# Nanobody mutants against a PDZ domain-containing protein

Target, a PDZ domain-containing protein from Pseudomonadota: MSGSGGGGGGGGGAADWDISCDTLVIETQLTSPNAAVIAGIQVNDVLPVESRQMNGMTVVVVVHNGQVAGGLAAPQLQRLRECMNAGTDYEAKVLSKSNGQVRVSVRPVSL

Starting nanobody, numbered sequentially along the chain: QVQLQESGGGLVQAGGSLRLSCAASGSISHFHTRGWYRQAPGKQREFVAISRARATKYAGSVKGRFTISRDNAKNTVYLQMNSLEPEDTAVYYCNVKIRTTDYWGQGTQVTVSA

Folding the sequences together gives this model.
């Protein structure tokens, strides 16, 4: 059980004792980055994290100017989906952009 | 690019309410920080309320009395001001921050009489 909630760094789970939605943070690279979209992205940009329907599946993506910049894949992805469905908004801060790859820190929207 | 127009200011007695509106022209996202600031005579402009996505933040002096909200279809942000006090008398400015650029409206006067 503890491994599904964050032990070992691998488990995405539905465990009720898990990290609160308001403290969930994920650092990862965008998957399948869209070269045209990421050309307009700069380090320290803060971008929306959204759920999109693609081929009948719900995917979690990072958006820039209404267009998908890339997807999110991480061990915590299931927890992120649960928190988003429960009403927590997330944002992706661009940490680096190099060689067509974009690293982001995903965390709850904060002011 | 972005032009902001405030409305809804006026004269009101202490304890009263006003709703300010800020209509924006141009392309704005719900992920751009929008807010309200105010400036009383002889004072610096001060933060009142800001919102991004569904998150909100208020100055301590207005928390519980003022509510920021928005209508994305109308590209408009609102400030509901309840339980107004004479100390709330100021010009209220709408703001949108896009990346590193701040856009400001012309301001609307709110005057609260005792």
């Amino acid at each position: 059980m503890s491994g599904s909630g964050g032990g070992g760094g691998g488990g995405g789970g539905a465990a009720d004792w898990d990290i609160s939605c308001d403290t969930l943070v994920i650092e990862t690279q965008l998957t399948s980055p869209n070269a045209a979209v990421i050309a307009g992205i700069q380090v320290n940009d803060v971008l929306p994290v959204e759920s999109r329907q693609m081929n009948g599946m719900t995917v979690v993506v990072v958006v820039h100017n209404g267009q998908v910049a890339g997807g999110l894949a991480a061990p915590q992805l299931q927890r992120l989906r649960e928190c988003m469905n429960a009403g927590t908004d997330y944002e992706a801060k661009v940490l680096s952009k190099s060689n067509g790859q974009v690293r982001v820190s995903v965390r709850p929207v904060s002011l | 690019q972005v032009q902001l127009q405030e409305s809804g200011g006026g004269l009101v007695q202490a304890g009263g309410s006003l709703r300010l509106s800020c209509a924006a022209s141009g392309s704005i996202s719900h992920f751009h920080t929008r807010g309200w600031y105010r400036q009383a005579p002889g004072k610096q402009r001060e933060f009142v309320a800001i919102s991004r996505a569904r998150a909100t933040k208020y100055a301590g002096s207005v928390k519980g009395r003022f509510t920021i909200s928005r209508d994305n279809a109308k590209n408009t942000v609102y400030l509901q001001m309840n339980s107004l006090e004479p100390e709330d008398t100021a010009v209220y400015y709408c703001n949108v921050k896009i990346r590193t650029t701040d856009y400001w409206g012309q301001g609307t006067q709110v005057t609260v009489s005792a």

All structures and binding effects here are computed and await experimental testing.

## 1. Mutant A55V

Against the starting design, A55V is predicted to win on binding. In CDR2, Ala55 rests against target Leu111, whereas valine reaches both Leu111 and Val109. The branched side chain probably covers this hydrophobic patch more fully. Binder Phe31 also gains contact with target Val46. The mutant becomes the incumbent.

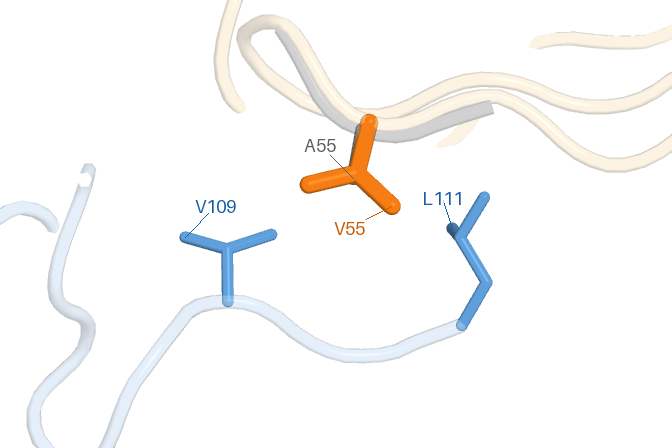
A55V beside target Val109 and Leu111, with the old side chain gray, the new one orange and target residues blue. Dashes in these pictures mark polar contacts in a single prediction; some don't hold up in repeat predictions, and the text doesn't count them.

## 2. Mutant F31H/S51T

With F31H and S51T, the modelled complex forms more readily. In CDR1, Phe31 lies against target Val46, Leu47, Pro48, Glu91 and Val109. Histidine gives up Val109 but keeps the rest and adds a hydrogen bond to Glu91. CDR2 position 51 only grazes target Leu111, as either serine or threonine. A polar ring may suit a surface that mixes hydrophobic and acidic groups, although neither mutation is tested alone. Both are carried forward.

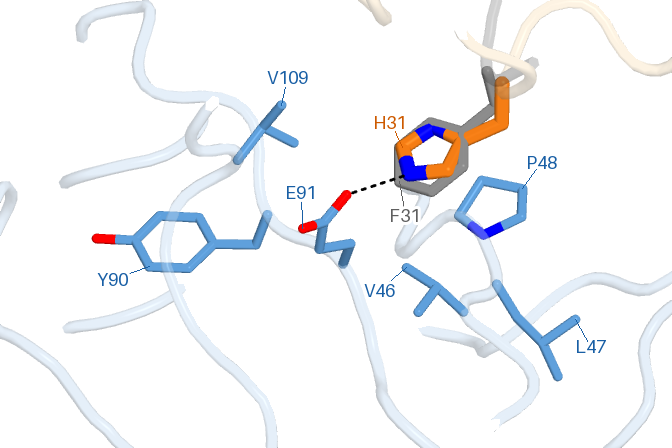
F31H with target Val46, Leu47, Pro48, Glu91 and Val109.

## 3. Mutant R52K

With R52K present, the binder's hold on the target is expected to loosen. Like arginine, lysine at this CDR2 position forms a salt bridge with target Glu91, contacts Val109 and Leu111, and hydrogen-bonds to the Ser110 backbone. Binder Ala53 gains contact with Val109, but His31 loses Leu47 and Glu91, including its hydrogen bond. Arginine's broader head may help seat the neighbouring loop in a way that charge alone cannot. Arg52 stays.

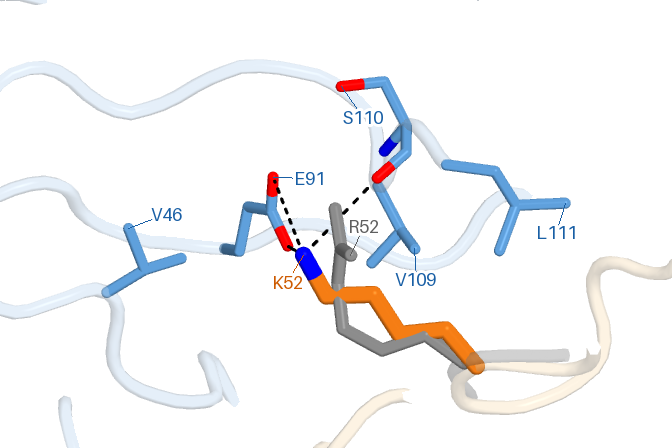
R52K with target Glu91, Val109, Ser110 and Leu111.

## 4. Mutant R99Q

According to the prediction, the R99Q mutant binds far worse than the incumbent. In CDR3, Arg99 forms a salt bridge with target Asp45, hydrogen-bonds to the Gly40 backbone and leans on Gln42. Shorter and neutral, glutamine loses these interactions and merely brushes Asp45, Leu47 and His64. Binder His31 also loses Leu47 and Glu91, suggesting that Arg99 helps position the wider interface. The mutation is dropped.

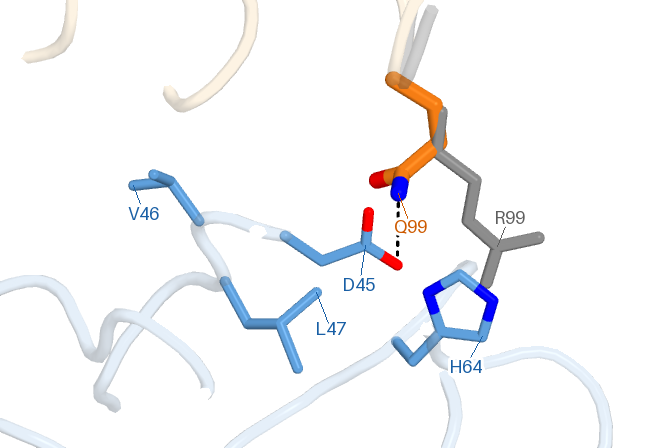
R99Q with target Asp45, Val46, Leu47 and His64, the old binder superposed on the new pose.

## 5. Mutant R54N/R99N

With R54N and R99N in place, the modelled binder plausibly binds much worse. In CDR2, Asn54 keeps the hydrogen bond to the target Gly87 backbone and the one from its own backbone to Asp89. However, a neutral hydrogen bond replaces Arg54's salt bridge and packing with Asp89. Asn99 abandons the Asp45 site and only skims target Asn65, while binder His31 again loses Leu47 and Glu91. Lost charge pairing probably matters, but each mutation's share is unknown. Neither is kept.

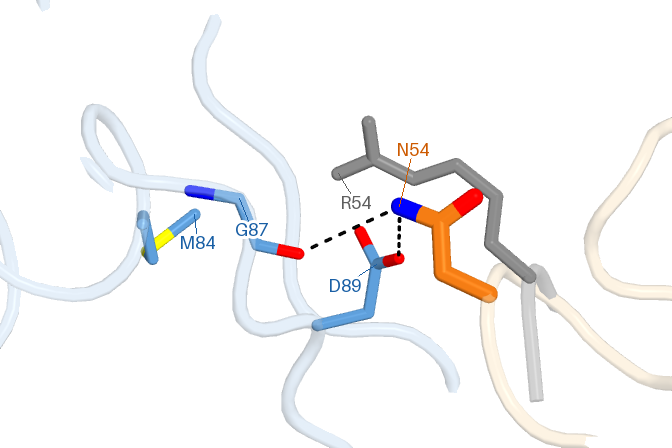
R54N with target Met84, Gly87 and Asp89.

## 6. Mutant H31Y

After H31Y, the predicted interface is about as stable as before. Tyrosine keeps contact with target Pro48 and Glu91 but trades Val46 and Leu47 for Tyr90 and Val109. A hydrogen bond to the Tyr90 backbone replaces the one to Glu91. The exchange appears balanced, suggesting that either hydrogen-bonding ring suits this site. The incumbent retains His31.

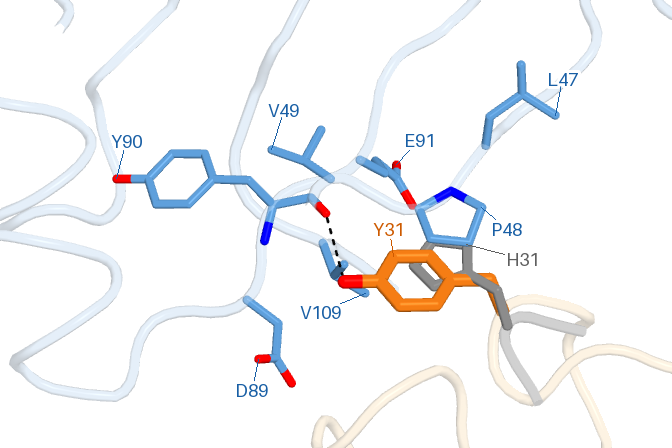
H31Y with target Leu47, Pro48, Tyr90, Glu91 and Val109.

## 7. Mutant T33H/R99N

Against the incumbent, T33H with R99N is predicted to lose heavily on binding. No reliable pose emerges, so the new contacts are unknown. Thr33 in CDR1 has only marginal contact with target Leu111, whereas replacing Arg99 removes the charged partner of target Asp45. That loss could suffice, but a cost from the bulkier His33 cannot be excluded. Both mutations are discarded.

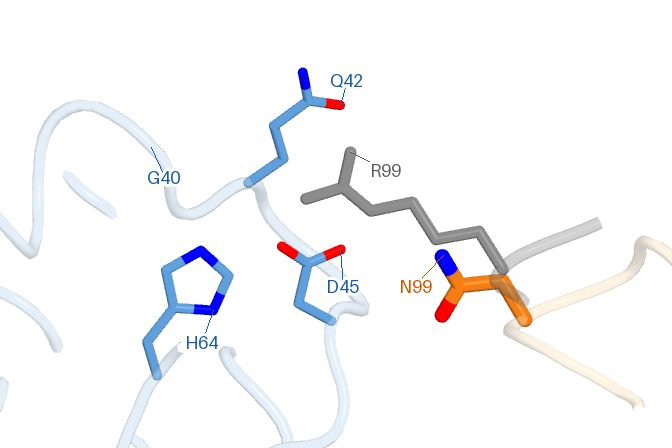
R99N with target Gly40, Gln42, Asp45 and His64.

## 8. Mutant R52Y

Upon R52Y, the complex is computed to form far less readily. The mutant has no dependable placement on the target. Tyrosine cannot reproduce the salt bridge to target Glu91, and its rigid ring may fit poorly where arginine's flexible chain runs past Val109 and Leu111. Arg52 remains.

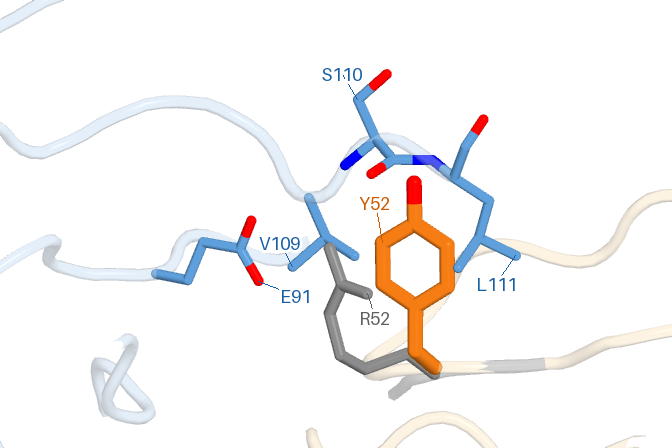
R52Y with target Glu91, Val109, Ser110 and Leu111, the mutant superposed on the incumbent's pose.

## 9. Mutant R99G

With R99G present, the binder's hold is expected to loosen sharply. Glycine makes no persistent target contact, leaving the Gly40, Gln42 and Asp45 site unattended. Binder His31 once more loses Leu47 and Glu91. Since removing the side chain fares poorly too, the glutamine result probably reflects missing arginine interactions more than crowding. The incumbent stands.

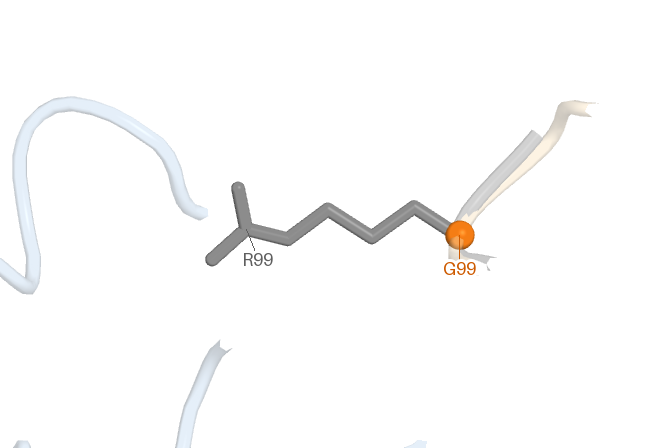
R99G, with the old binder superposed on the new pose.

## 10. Mutant R52N/R99H

The prediction has the R52N/R99H mutant binding much worse than the incumbent. Its pose is too uncertain to assign contacts. Asparagine is neutral, histidine is mostly so, and both are shorter than arginine. The salt bridges to target Glu91 and Asp45 are therefore probably lost together. Neither mutation is adopted.

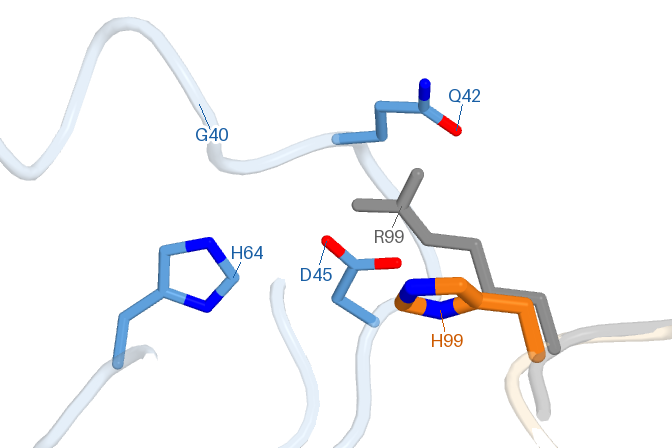
R99H with target Gly40, Gln42, Asp45 and His64, the mutant superposed on the incumbent's pose.

## 11. Mutant R99K

With R99K in place, the modelled binder plausibly binds worse. Lysine preserves the salt bridge to target Asp45 but loses the Gly40 hydrogen bond and the Gln42 contact. Binder His31 loses Leu47 and Glu91 as well. The decline is smaller than with glutamine or glycine, suggesting that charge supplies part of the benefit and arginine's branched hydrogen-bonding head adds more. Arg99 is retained.

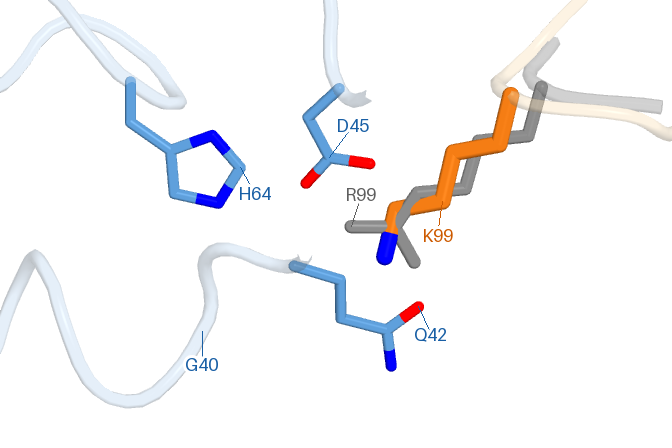
R99K with target Gly40, Gln42, Asp45 and His64.

## 12. Mutant V55I

After V55I, the predicted interface is far less stable. Valine sits against target Val109 and Leu111, but adding a single carbon leaves the binder without a trustworthy pose. The space may accommodate valine and nothing larger, although no contacts are available to confirm a clash. Val55 stays.

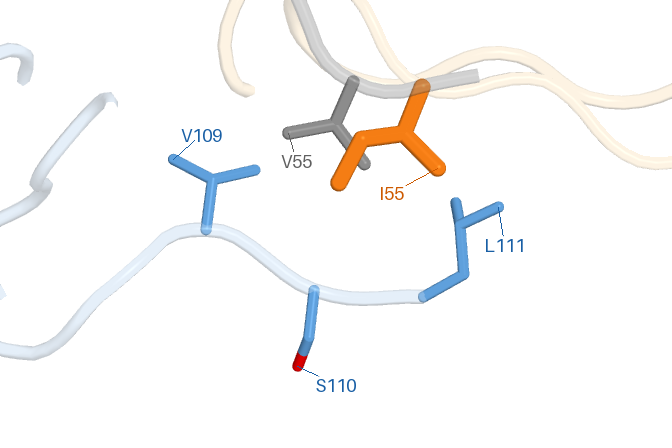
V55I with target Val109, Ser110 and Leu111.

## 13. Mutant T51S/R52P

Against the incumbent, T51S with R52P is predicted to lose by a wide margin. No convincing complex is obtained. T51S restores the starting residue at a position that scarcely meets target Leu111. Proline removes the side chain that engages target Glu91 and Ser110, and may distort CDR2. It is the likelier cause, given the other results at position 52, but is not isolated here. Both mutations are dropped.

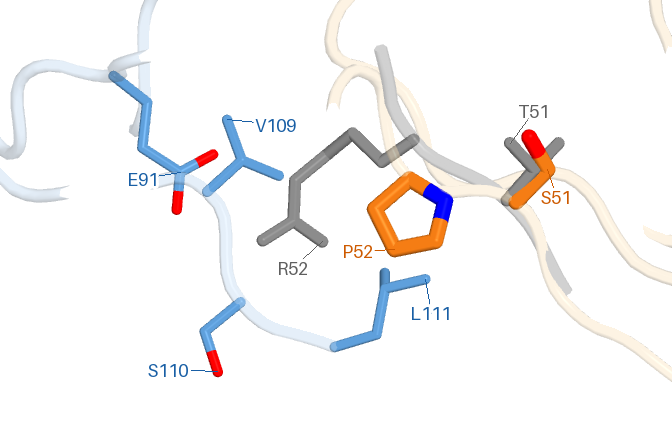
T51S and R52P with target Glu91, Val109, Ser110 and Leu111, the mutant superposed on the incumbent's pose.

## 14. Mutant H31N/K57L

With H31N and K57L, the modelled complex forms much less readily. The binder's placement is unresolved. Asparagine can hydrogen-bond but lacks the ring that lies against target Pro48. In CDR2, leucine replaces a lysine that contacts target Leu111, changing its shape and removing its charge. Either change could be responsible, and neither is kept.

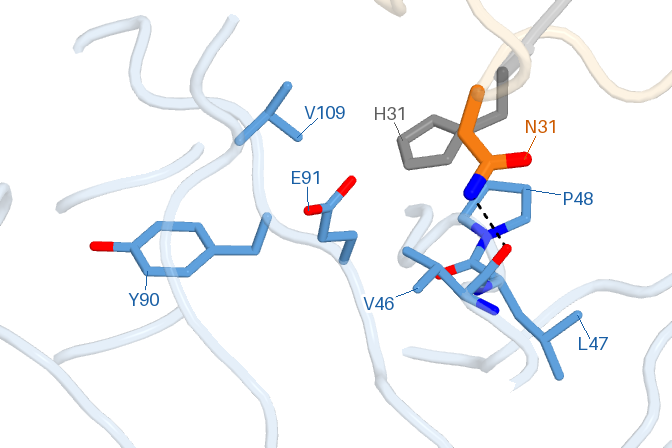
H31N with target Val46, Leu47, Pro48 and Glu91.

## 15. Mutant R52A/R54K

With R52A and R54K present, the binder's hold is expected to weaken greatly. No credible pose is found. Alanine cannot form the salt bridge to target Glu91, while lysine could in principle still pair with Asp89. Losing Arg52 may explain the result, so the tolerance for Lys54 remains unknown. The incumbent is unchanged.

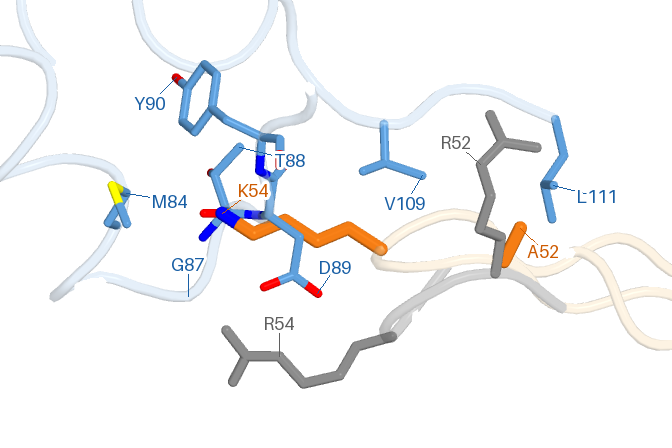
R52A and R54K with target Gly87, Asp89, Val109 and Leu111, the mutant superposed on the incumbent's pose.

## 16. Mutant V55L/R99H

According to the prediction, the V55L/R99H mutant binds far worse than the incumbent. Its contacts cannot be assigned reliably. Leucine may crowd target Val109 and Leu111, as proposed for isoleucine, and histidine is unlikely to replace arginine at Asp45. The effects cannot be separated, and both mutations are discarded.

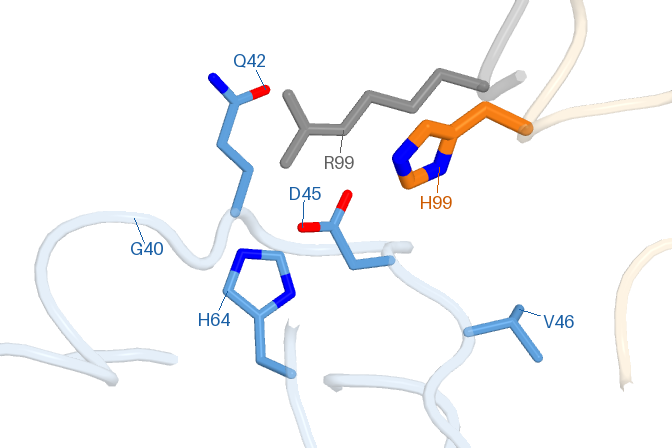
R99H with target Gly40, Gln42, Asp45 and His64.

## Final design and target preferences

The best design is mutant 2, which carries F31H, S51T and A55V. It is predicted to bind far better than the starting nanobody, with moderate confidence in the modelled interface.

Final sequence: QVQLQESGGGLVQAGGSLRLSCAASGSISHHHTRGWYRQAPGKQREFVAITRARVTKYAGSVKGRFTISRDNAKNTVYLQMNSLEPEDTAVYYCNVKIRTTDYWGQGTQVTVSA

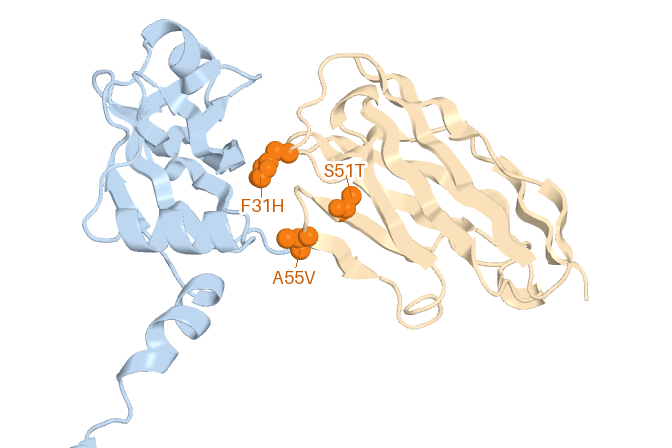
The whole final complex, with the target pale blue, the binder pale orange and side chains that differ from the start as orange spheres.

The predictions favor arginines facing the target's acidic residues: binder Arg99 at Asp45, and Arg52 at Glu91. Even lysine falls short at both positions. Arg54 pairs with target Asp89, though its importance is not tested alone.

Against target Val109 and Leu111, the predictions favor valine at binder position 55 over both alanine and isoleucine. Binder Ile50 and Lys57 also cover Leu111. At position 31, a hydrogen-bonding ring appears to suit target Pro48 and Glu91, with histidine and tyrosine faring about equally. The changes to avoid, by these predictions, are replacing Arg52 or Arg99, especially with uncharged residues, and enlarging position 55 beyond valine.